The target is an Hpt domain-containing protein from bacteria.

Target sequence: MENPIASSIQHVNRARLDEIGMGDPAFTAEIIEIMLEDGATRVKNIRAACNSGFFEEAGKLAHSLKGAALNVGASELANLCAVIDETVRKRGLPCPDELVGSIEKEFTIVADELNKIKCELSA

Starting minibinder sequence: SLSPPSRRALRRFRALLAEAIALRNAVATRTLRMLISDVEGGADPTDEETDDKVNLIKMLLDHR

The two are predicted to dock like this:
Amino acid sequence: MENPIASSIQHVNRARLDEIGMGDPAFTAEIIEIMLEDGATRVKNIRAACNSGFFEEAGKLAHSLKGAALNVGASELANLCAVIDETVRKRGLPCPDELVGSIEKEFTIVADELNKIKCELSA
Amino acid sequence: SLSPPSRRALRRFRALLAEAIALRNAVATRTLRMLISDVEGGADPTDEETDDKVNLIKMLLDHR
């Protein structure tokens, strides 16, 4: 049975994040800061590329973000990025507006969780 | 006795390590040394797992 402390439905897998951070709180916080800043930029650029019809560029950005997201423990964000990349590169289709919206929403949730973890690591 | 995917991973990580050192990017350098050590110690990543880690490294390298 699942643990009834289900408020721990978390979009960031802490064990995965700790693995890439080598169990070093200061180093993990540095990785988080980079993900927060550069991830936000990549989400904005995915939106801009999709709005401008530059779908191959949106797919490349999504592919790049997917790998980073997986390694900081954000598997749902990574899955959404993979769908954009597949839609554009493999299927040759336009980047769906709703899918980009889902990435923006998921990144907001991931960013909130990463910020909380960063604050805990600084304490 | 490394698998072919692990040998490919090491080649990619070592090339990126040289780049990270040349750029004086400490975060990328430290992450890459860990990744190389893991593979040399038998982690045996798939090509897809390697690509995902390379994408993290490229984000670390692009960060200023």

All structures and binding outcomes here come from computation, and none has been measured.

The first step puts phenylalanine in place of Met59, in helix 3 of the binder. Its predicted effect on binding is strongly detrimental, so the starting design remains the baseline, the best design so far. Methionine lies against the target's Ile34, Met35, Asp38, Arg42 and Ala68. Phenylalanine leaves Asp38 and Arg42 for the target's Ile31 and Asn71, and the whole binder shifts. New salt bridges form, but the one from binder Arg30 to target Asp24 breaks. A flexible chain probably fits this site better than a rigid ring.

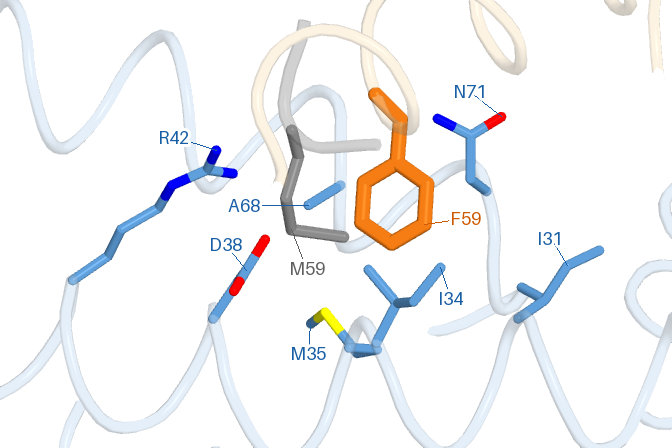
Phenylalanine in place of Met59, with the old side chain gray, the new one orange, and target residues including Ile34, Met35 and Ala68 blue. Only one of the repeated predictions is pictured each time, with dashes for its possible hydrogen bonds; the discussion ignores those that don't recur across predictions.

When aspartate is put in place of Asn55 in binder helix 3, the hold on the target should weaken sharply. Asparagine hydrogen-bonds to both the side chain and the backbone of target His63. Aspartate still rests against the target's Ser64 and Gly67 but loses those bonds, and binder Asp51 lets go of the same histidine. The two side chains are nearly the same shape, which points to chemistry as the cause: an amide can donate hydrogen bonds, whereas a carboxylate only accepts them.

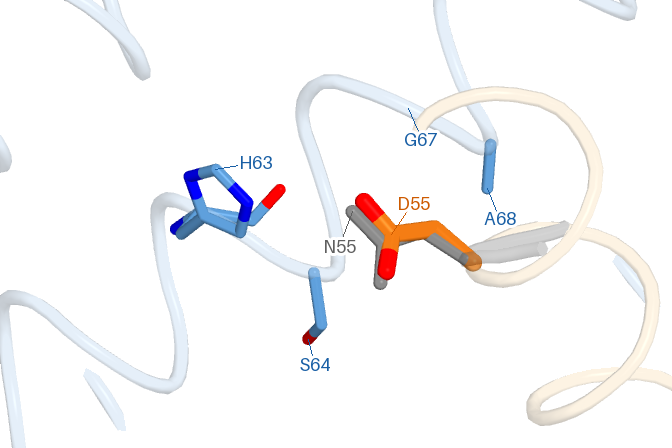
Aspartate in place of Asn55, beside target His63, Ser64, Gly67 and Ala68.

From what the model says, alanine in place of Asp51, one turn earlier in the same helix, likely diminishes binding greatly. Aspartate makes a hydrogen bond to target His63 that a methyl group cannot supply. The variant cannot be placed on the target with confidence, so the missing bond is a plausible cause but an unconfirmed one.

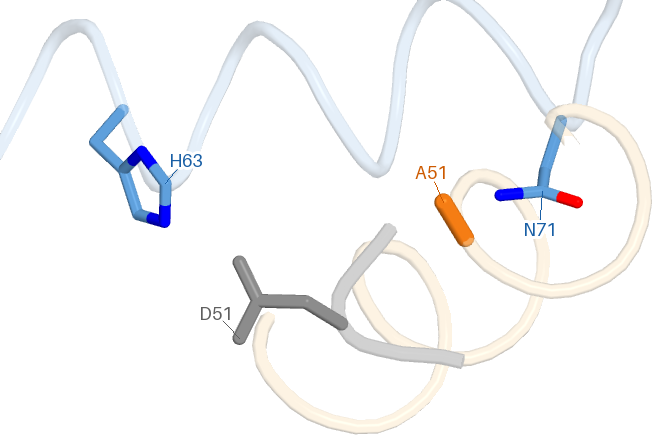
Alanine in place of Asp51, overlaid on the baseline pose near target His63 and Asn71.

Tyrosine in place of the binder's own His63, in the loop after helix 3, yields a design predicted to grip far less firmly than the baseline. This histidine sits against the target's Ile34, Glu37 and Asp38 and hydrogen-bonds to Asp38. No reliable arrangement emerges for the variant. Tyrosine is longer and carries its polar group farther out, so it may be unable to pack and bond in the same space.

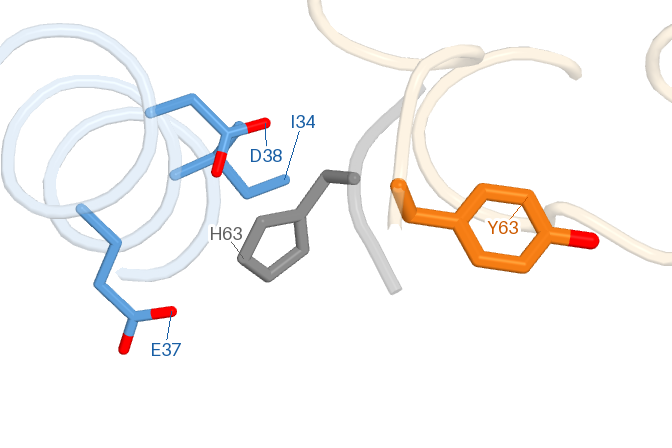
Tyrosine in place of binder His63, overlaid on the baseline pose with target Ile34, Glu37 and Asp38.

Leucine in place of Asp52 in binder helix 3 is expected to lower affinity for the target. Aspartate forms a salt bridge with target Lys66 and touches Gly67 and Leu70 nearby. Leucine keeps the Leu70 contact and a backbone hydrogen bond to target Asn71, but has no charge to offer the lysine. The links from binder Glu48 to target Lys66 and from binder Asp51 to target His63 also disappear, suggesting that these polar contacts support one another.

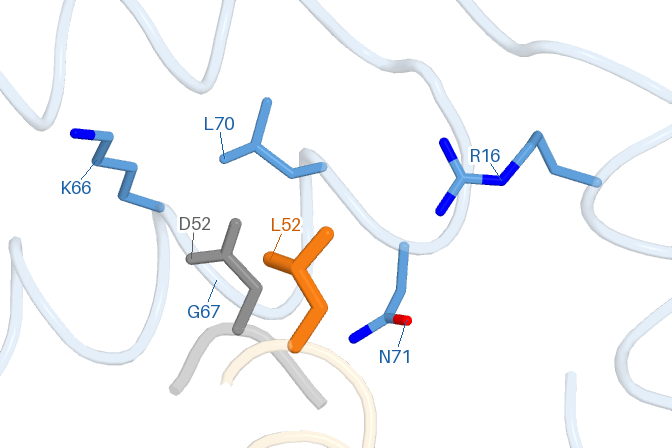
Leucine in place of Asp52, with target Arg16, Lys66, Gly67, Leu70 and Asn71.

The next step puts glutamate in place of Arg30 in binder helix 2. Judged against the baseline, the variant's modelled hold is much looser. Arginine stretches along the target's Met22, Asp24 and Phe27 and pairs its positive charge with Asp24. Glutamate cannot make that salt bridge and may be repelled instead, although the variant's position is too uncertain to show this.

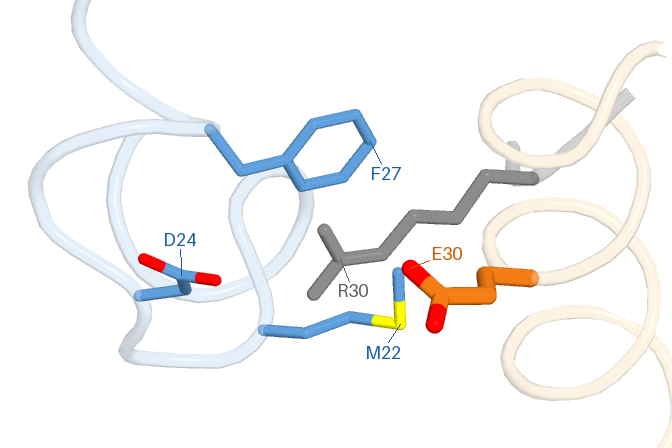
Glutamate in place of Arg30, near target Met22, Asp24 and Phe27.

Histidine in place of Asp62, at the end of binder helix 3, has a severely detrimental effect on computed binding. Aspartate forms a salt bridge with target Arg42, and a mostly neutral histidine is a poor substitute for that negative charge. The model finds no dependable way to seat the variant, perhaps because the charge pair helps anchor this end of the helix.

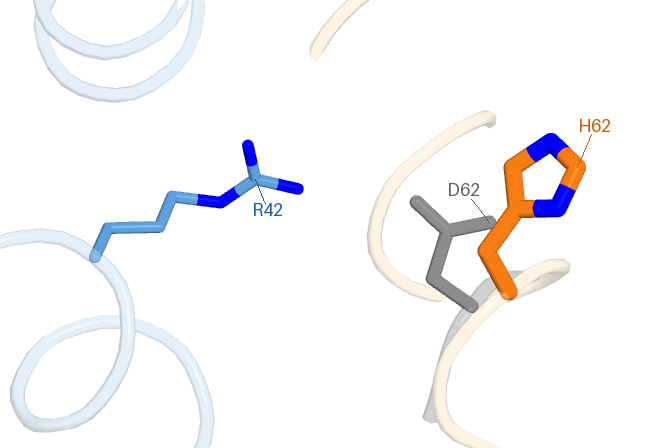
Histidine in place of Asp62, next to target Arg42.

With serine in place of Asn55 in binder helix 3, contact with the target should weaken greatly. The variant has no trustworthy bound structure to inspect. Serine can donate a hydrogen bond, but its short hydroxyl side chain probably cannot engage both the backbone and the side chain of target His63. Together with the aspartate result, this suggests that the site needs the amide's reach as well as its bonding pattern.

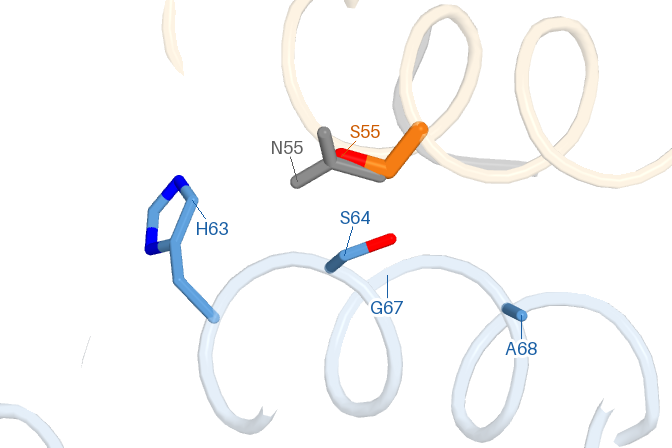
Serine in place of Asn55, with target His63, Ser64, Gly67 and Ala68.

According to the model, aspartate in place of Arg30 in binder helix 2 likely diminishes binding. Where arginine met the target's Met22, Asp24 and Phe27, aspartate finds no lasting partner. The binder moves, gaining backbone hydrogen bonds to target Asn71 while its Glu48 and Asp51 lose their links to target Lys66 and His63. Loss of the long, positive side chain is again the likely cause, though the contacts do not explain why aspartate costs less than glutamate.

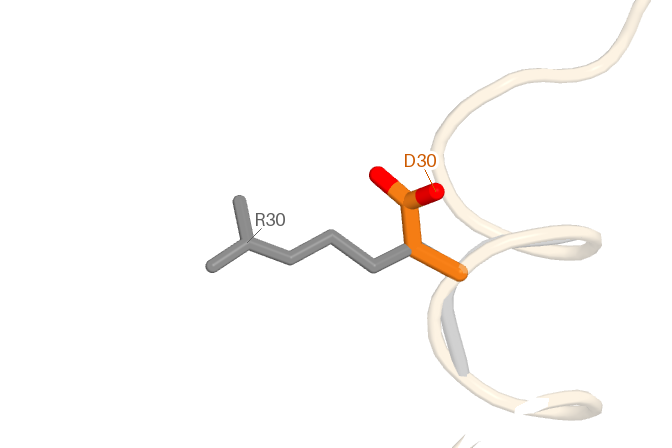
Aspartate in place of Arg30, with the old binder overlaid on the new pose and no target residue close enough to draw.

Isoleucine in place of Thr31, also in helix 2, yields a binder predicted to grip the target more firmly than the baseline. Threonine only grazes the target's Ile20, Phe27 and Ile31, whereas isoleucine settles against them all. Elsewhere, binder Lys53 gains packing against target Asn71. The edit keeps a branched shape while trading a hydroxyl for a larger hydrocarbon group, which plausibly suits this nonpolar patch. It is carried forward as the new baseline.

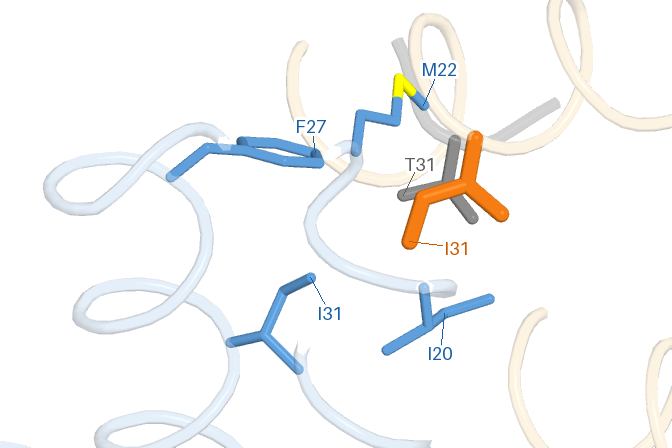
Isoleucine in place of binder Thr31, among target Ile20, Met22, Phe27 and Ile31.

On this baseline, phenylalanine in place of Met59 in binder helix 3 is expected to lower affinity substantially. This time the ring keeps the target's Asp38, Arg42 and Ala68 as neighbors and exchanges Met35 for Leu65. The binder's new Ile31 loses touch with target Ile31, and binder Lys53 loses its hydrogen bond to target Asn71. In both backgrounds the ring disturbs contacts elsewhere, which supports the idea that the site needs methionine's pliable shape.

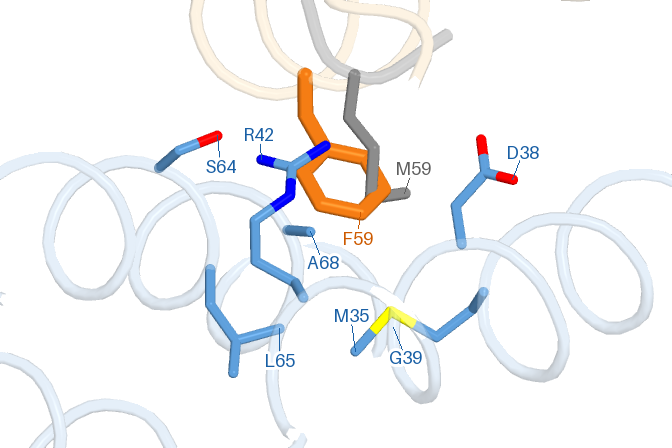
Phenylalanine in place of Met59, with target residues including Met35, Asp38, Arg42, Leu65 and Ala68.

With phenylalanine in place of Leu56 in binder helix 3, the predicted hold on the target is firmer than the baseline's. Both side chains lie against the target's Ile20, Ala68 and Asn71, so no new partner accounts for the gain. The larger, flat ring may simply cover the same surface more fully. This edit joins Ile31 in the binder, and the design with both becomes the baseline.

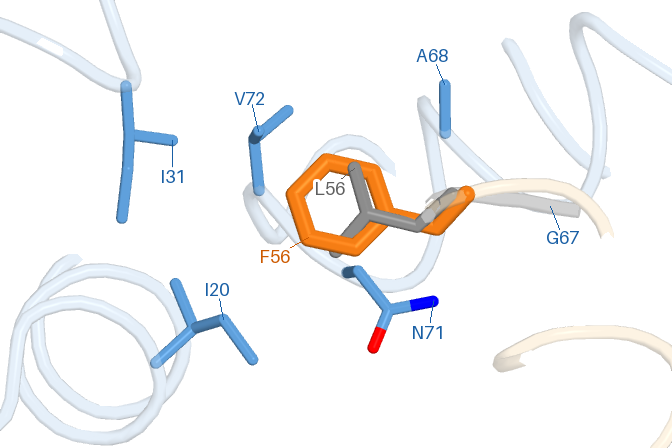
Phenylalanine in place of Leu56, with target residues including Ile20, Ala68 and Asn71.

The modelled effect of tyrosine in place of Arg30 in binder helix 2 is highly detrimental. A ring could in principle lie against the target's Met22 and Phe27 as arginine does, but it cannot form the salt bridge to Asp24, and no convincing complex results. A neutral replacement thus fares poorly along with the acidic ones, so repulsion alone is unlikely to be the explanation. Arginine's charge and reach appear to contribute in their own right.

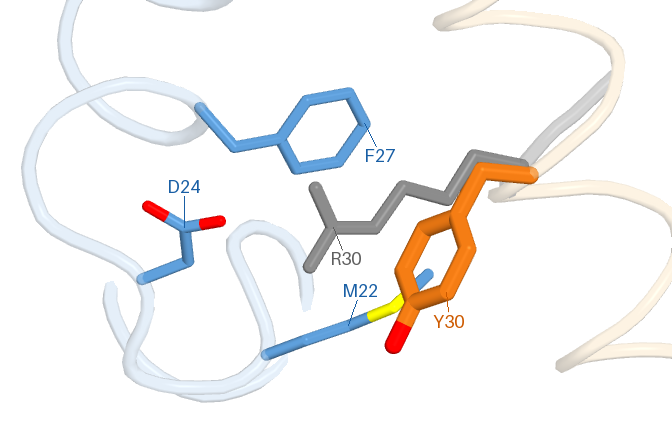
Tyrosine in place of Arg30, overlaid on the baseline pose with target Met22, Asp24 and Phe27.

When glycine goes in place of Arg11 in binder helix 1, binding should persist about unchanged. Neither residue makes sustained contact with the target, which probably explains why so drastic a change in side chain matters so little. The edit is not kept.

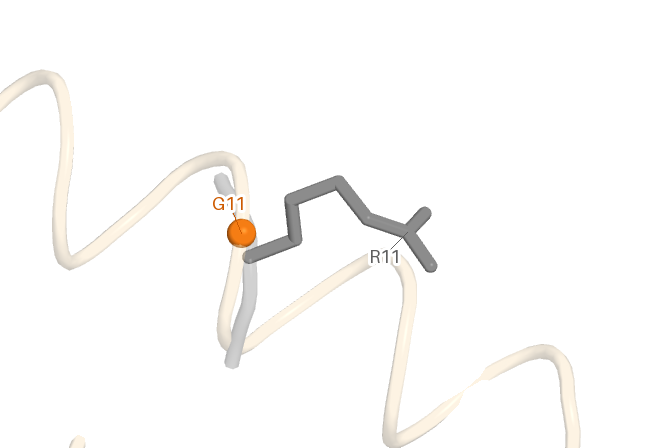
Glycine in place of Arg11, with no target residue near enough to draw.

The model indicates that tryptophan in place of Phe56 in binder helix 3 likely diminishes binding by a wide margin. Tryptophan retains the target's Ile20, Ala68 and Asn71 as partners and adds its Ile31 and Gly67. Meanwhile, the binder's Ile31 loses its packing against target Ile20, Phe27 and Ile31. Binder Glu49 gains a salt bridge to target Arg16 but also nears the like charge of target Glu19. The bulkier ring seems to crowd its neighbor off the patch they share, so a residue can gain contacts while the interface as a whole suffers. Phenylalanine stays.

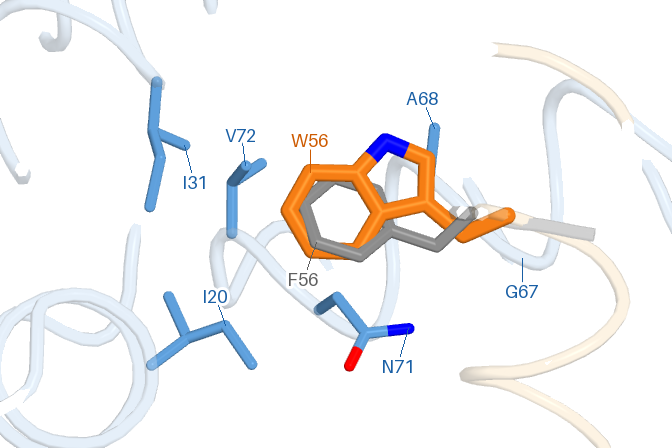
Tryptophan in place of Phe56, among target Ile20, Ile31, Gly67, Ala68, Asn71 and Val72.

Glycine in place of Lys53 in helix 3 yields a binder computed to grip about as firmly as the baseline. Lysine touches and hydrogen-bonds to target Asn71, but also holds its positive charge near target Arg16. Glycine only brushes Asn71. Losing the bond and relieving the repulsion may roughly cancel, and the baseline is unchanged.

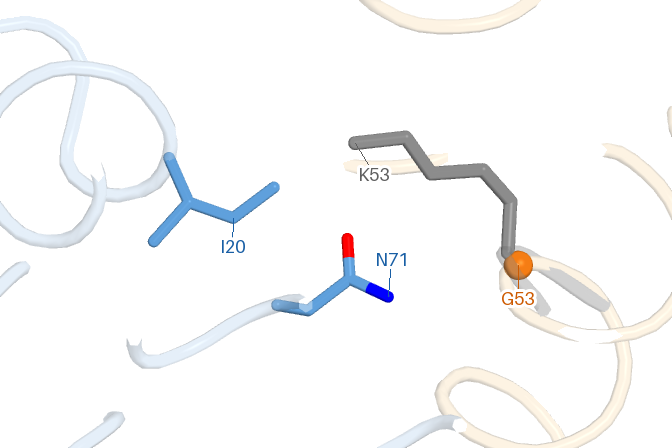
Glycine in place of Lys53, near target Ile20 and Asn71.

Methionine in place of Lys53 in the binder is expected to leave affinity essentially intact. It preserves the packing against target Asn71, without the hydrogen bond or the charge beside target Arg16. Since lysine, glycine and methionine fare alike, this side chain probably contributes little on balance. The baseline keeps lysine.

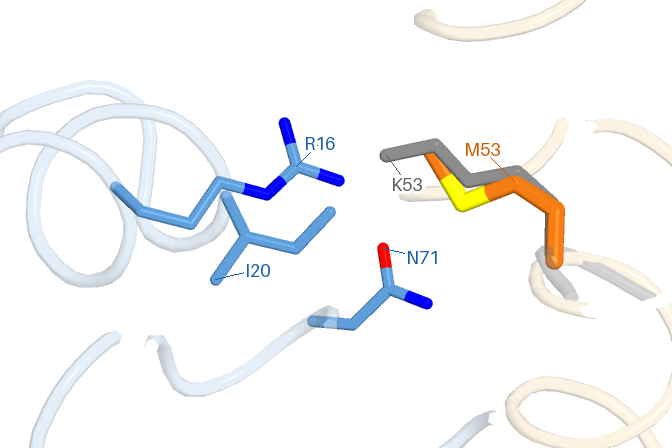
Methionine in place of Lys53, with target Arg16, Ile20 and Asn71.

The best design overall has isoleucine in place of Thr31 and phenylalanine in place of Leu56. It is predicted to bind far better than the starting design, and its interface is modelled with confidence.

Final sequence: SLSPPSRRALRRFRALLAEAIALRNAVATRILRMLISDVEGGADPTDEETDDKVNFIKMLLDHR

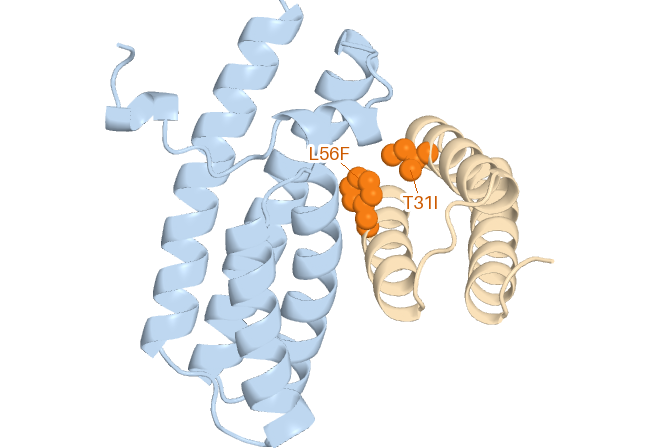
The whole final complex, with the target pale blue, the binder pale orange and the side chains that differ from the start as orange spheres.

Against this target, the predictions favor well-fitted nonpolar side chains surrounded by specific polar contacts. Isoleucine at binder position 31 covers the target's Ile20, Phe27 and Ile31, and phenylalanine at 56 meets the target's Ile20, Ala68 and Asn71. Position 59 is better served by flexible methionine, lying against target Met35 and Ala68. The binder's Val27, Met34 and Leu60 add further packing, though no step tests them.

Among the polar positions, the predictions favor binder Arg30 opposite target Asp24, binder Asp52 opposite target Lys66, and binder Asp62 opposite target Arg42. They also favor keeping the hydrogen bonds from binder Asp51 and Asn55 to target His63, and from binder His63 to target Asp38. The binder's Glu48 and Arg64 make additional, untested salt bridges, while positions 11 and 53 tolerate the edits tried. The changes to avoid are removing or reversing a paired charge, swapping a hydrogen-bonding side chain even for a close relative, and adding more bulk than a site appears to hold, as with tryptophan at 56 or phenylalanine at 59.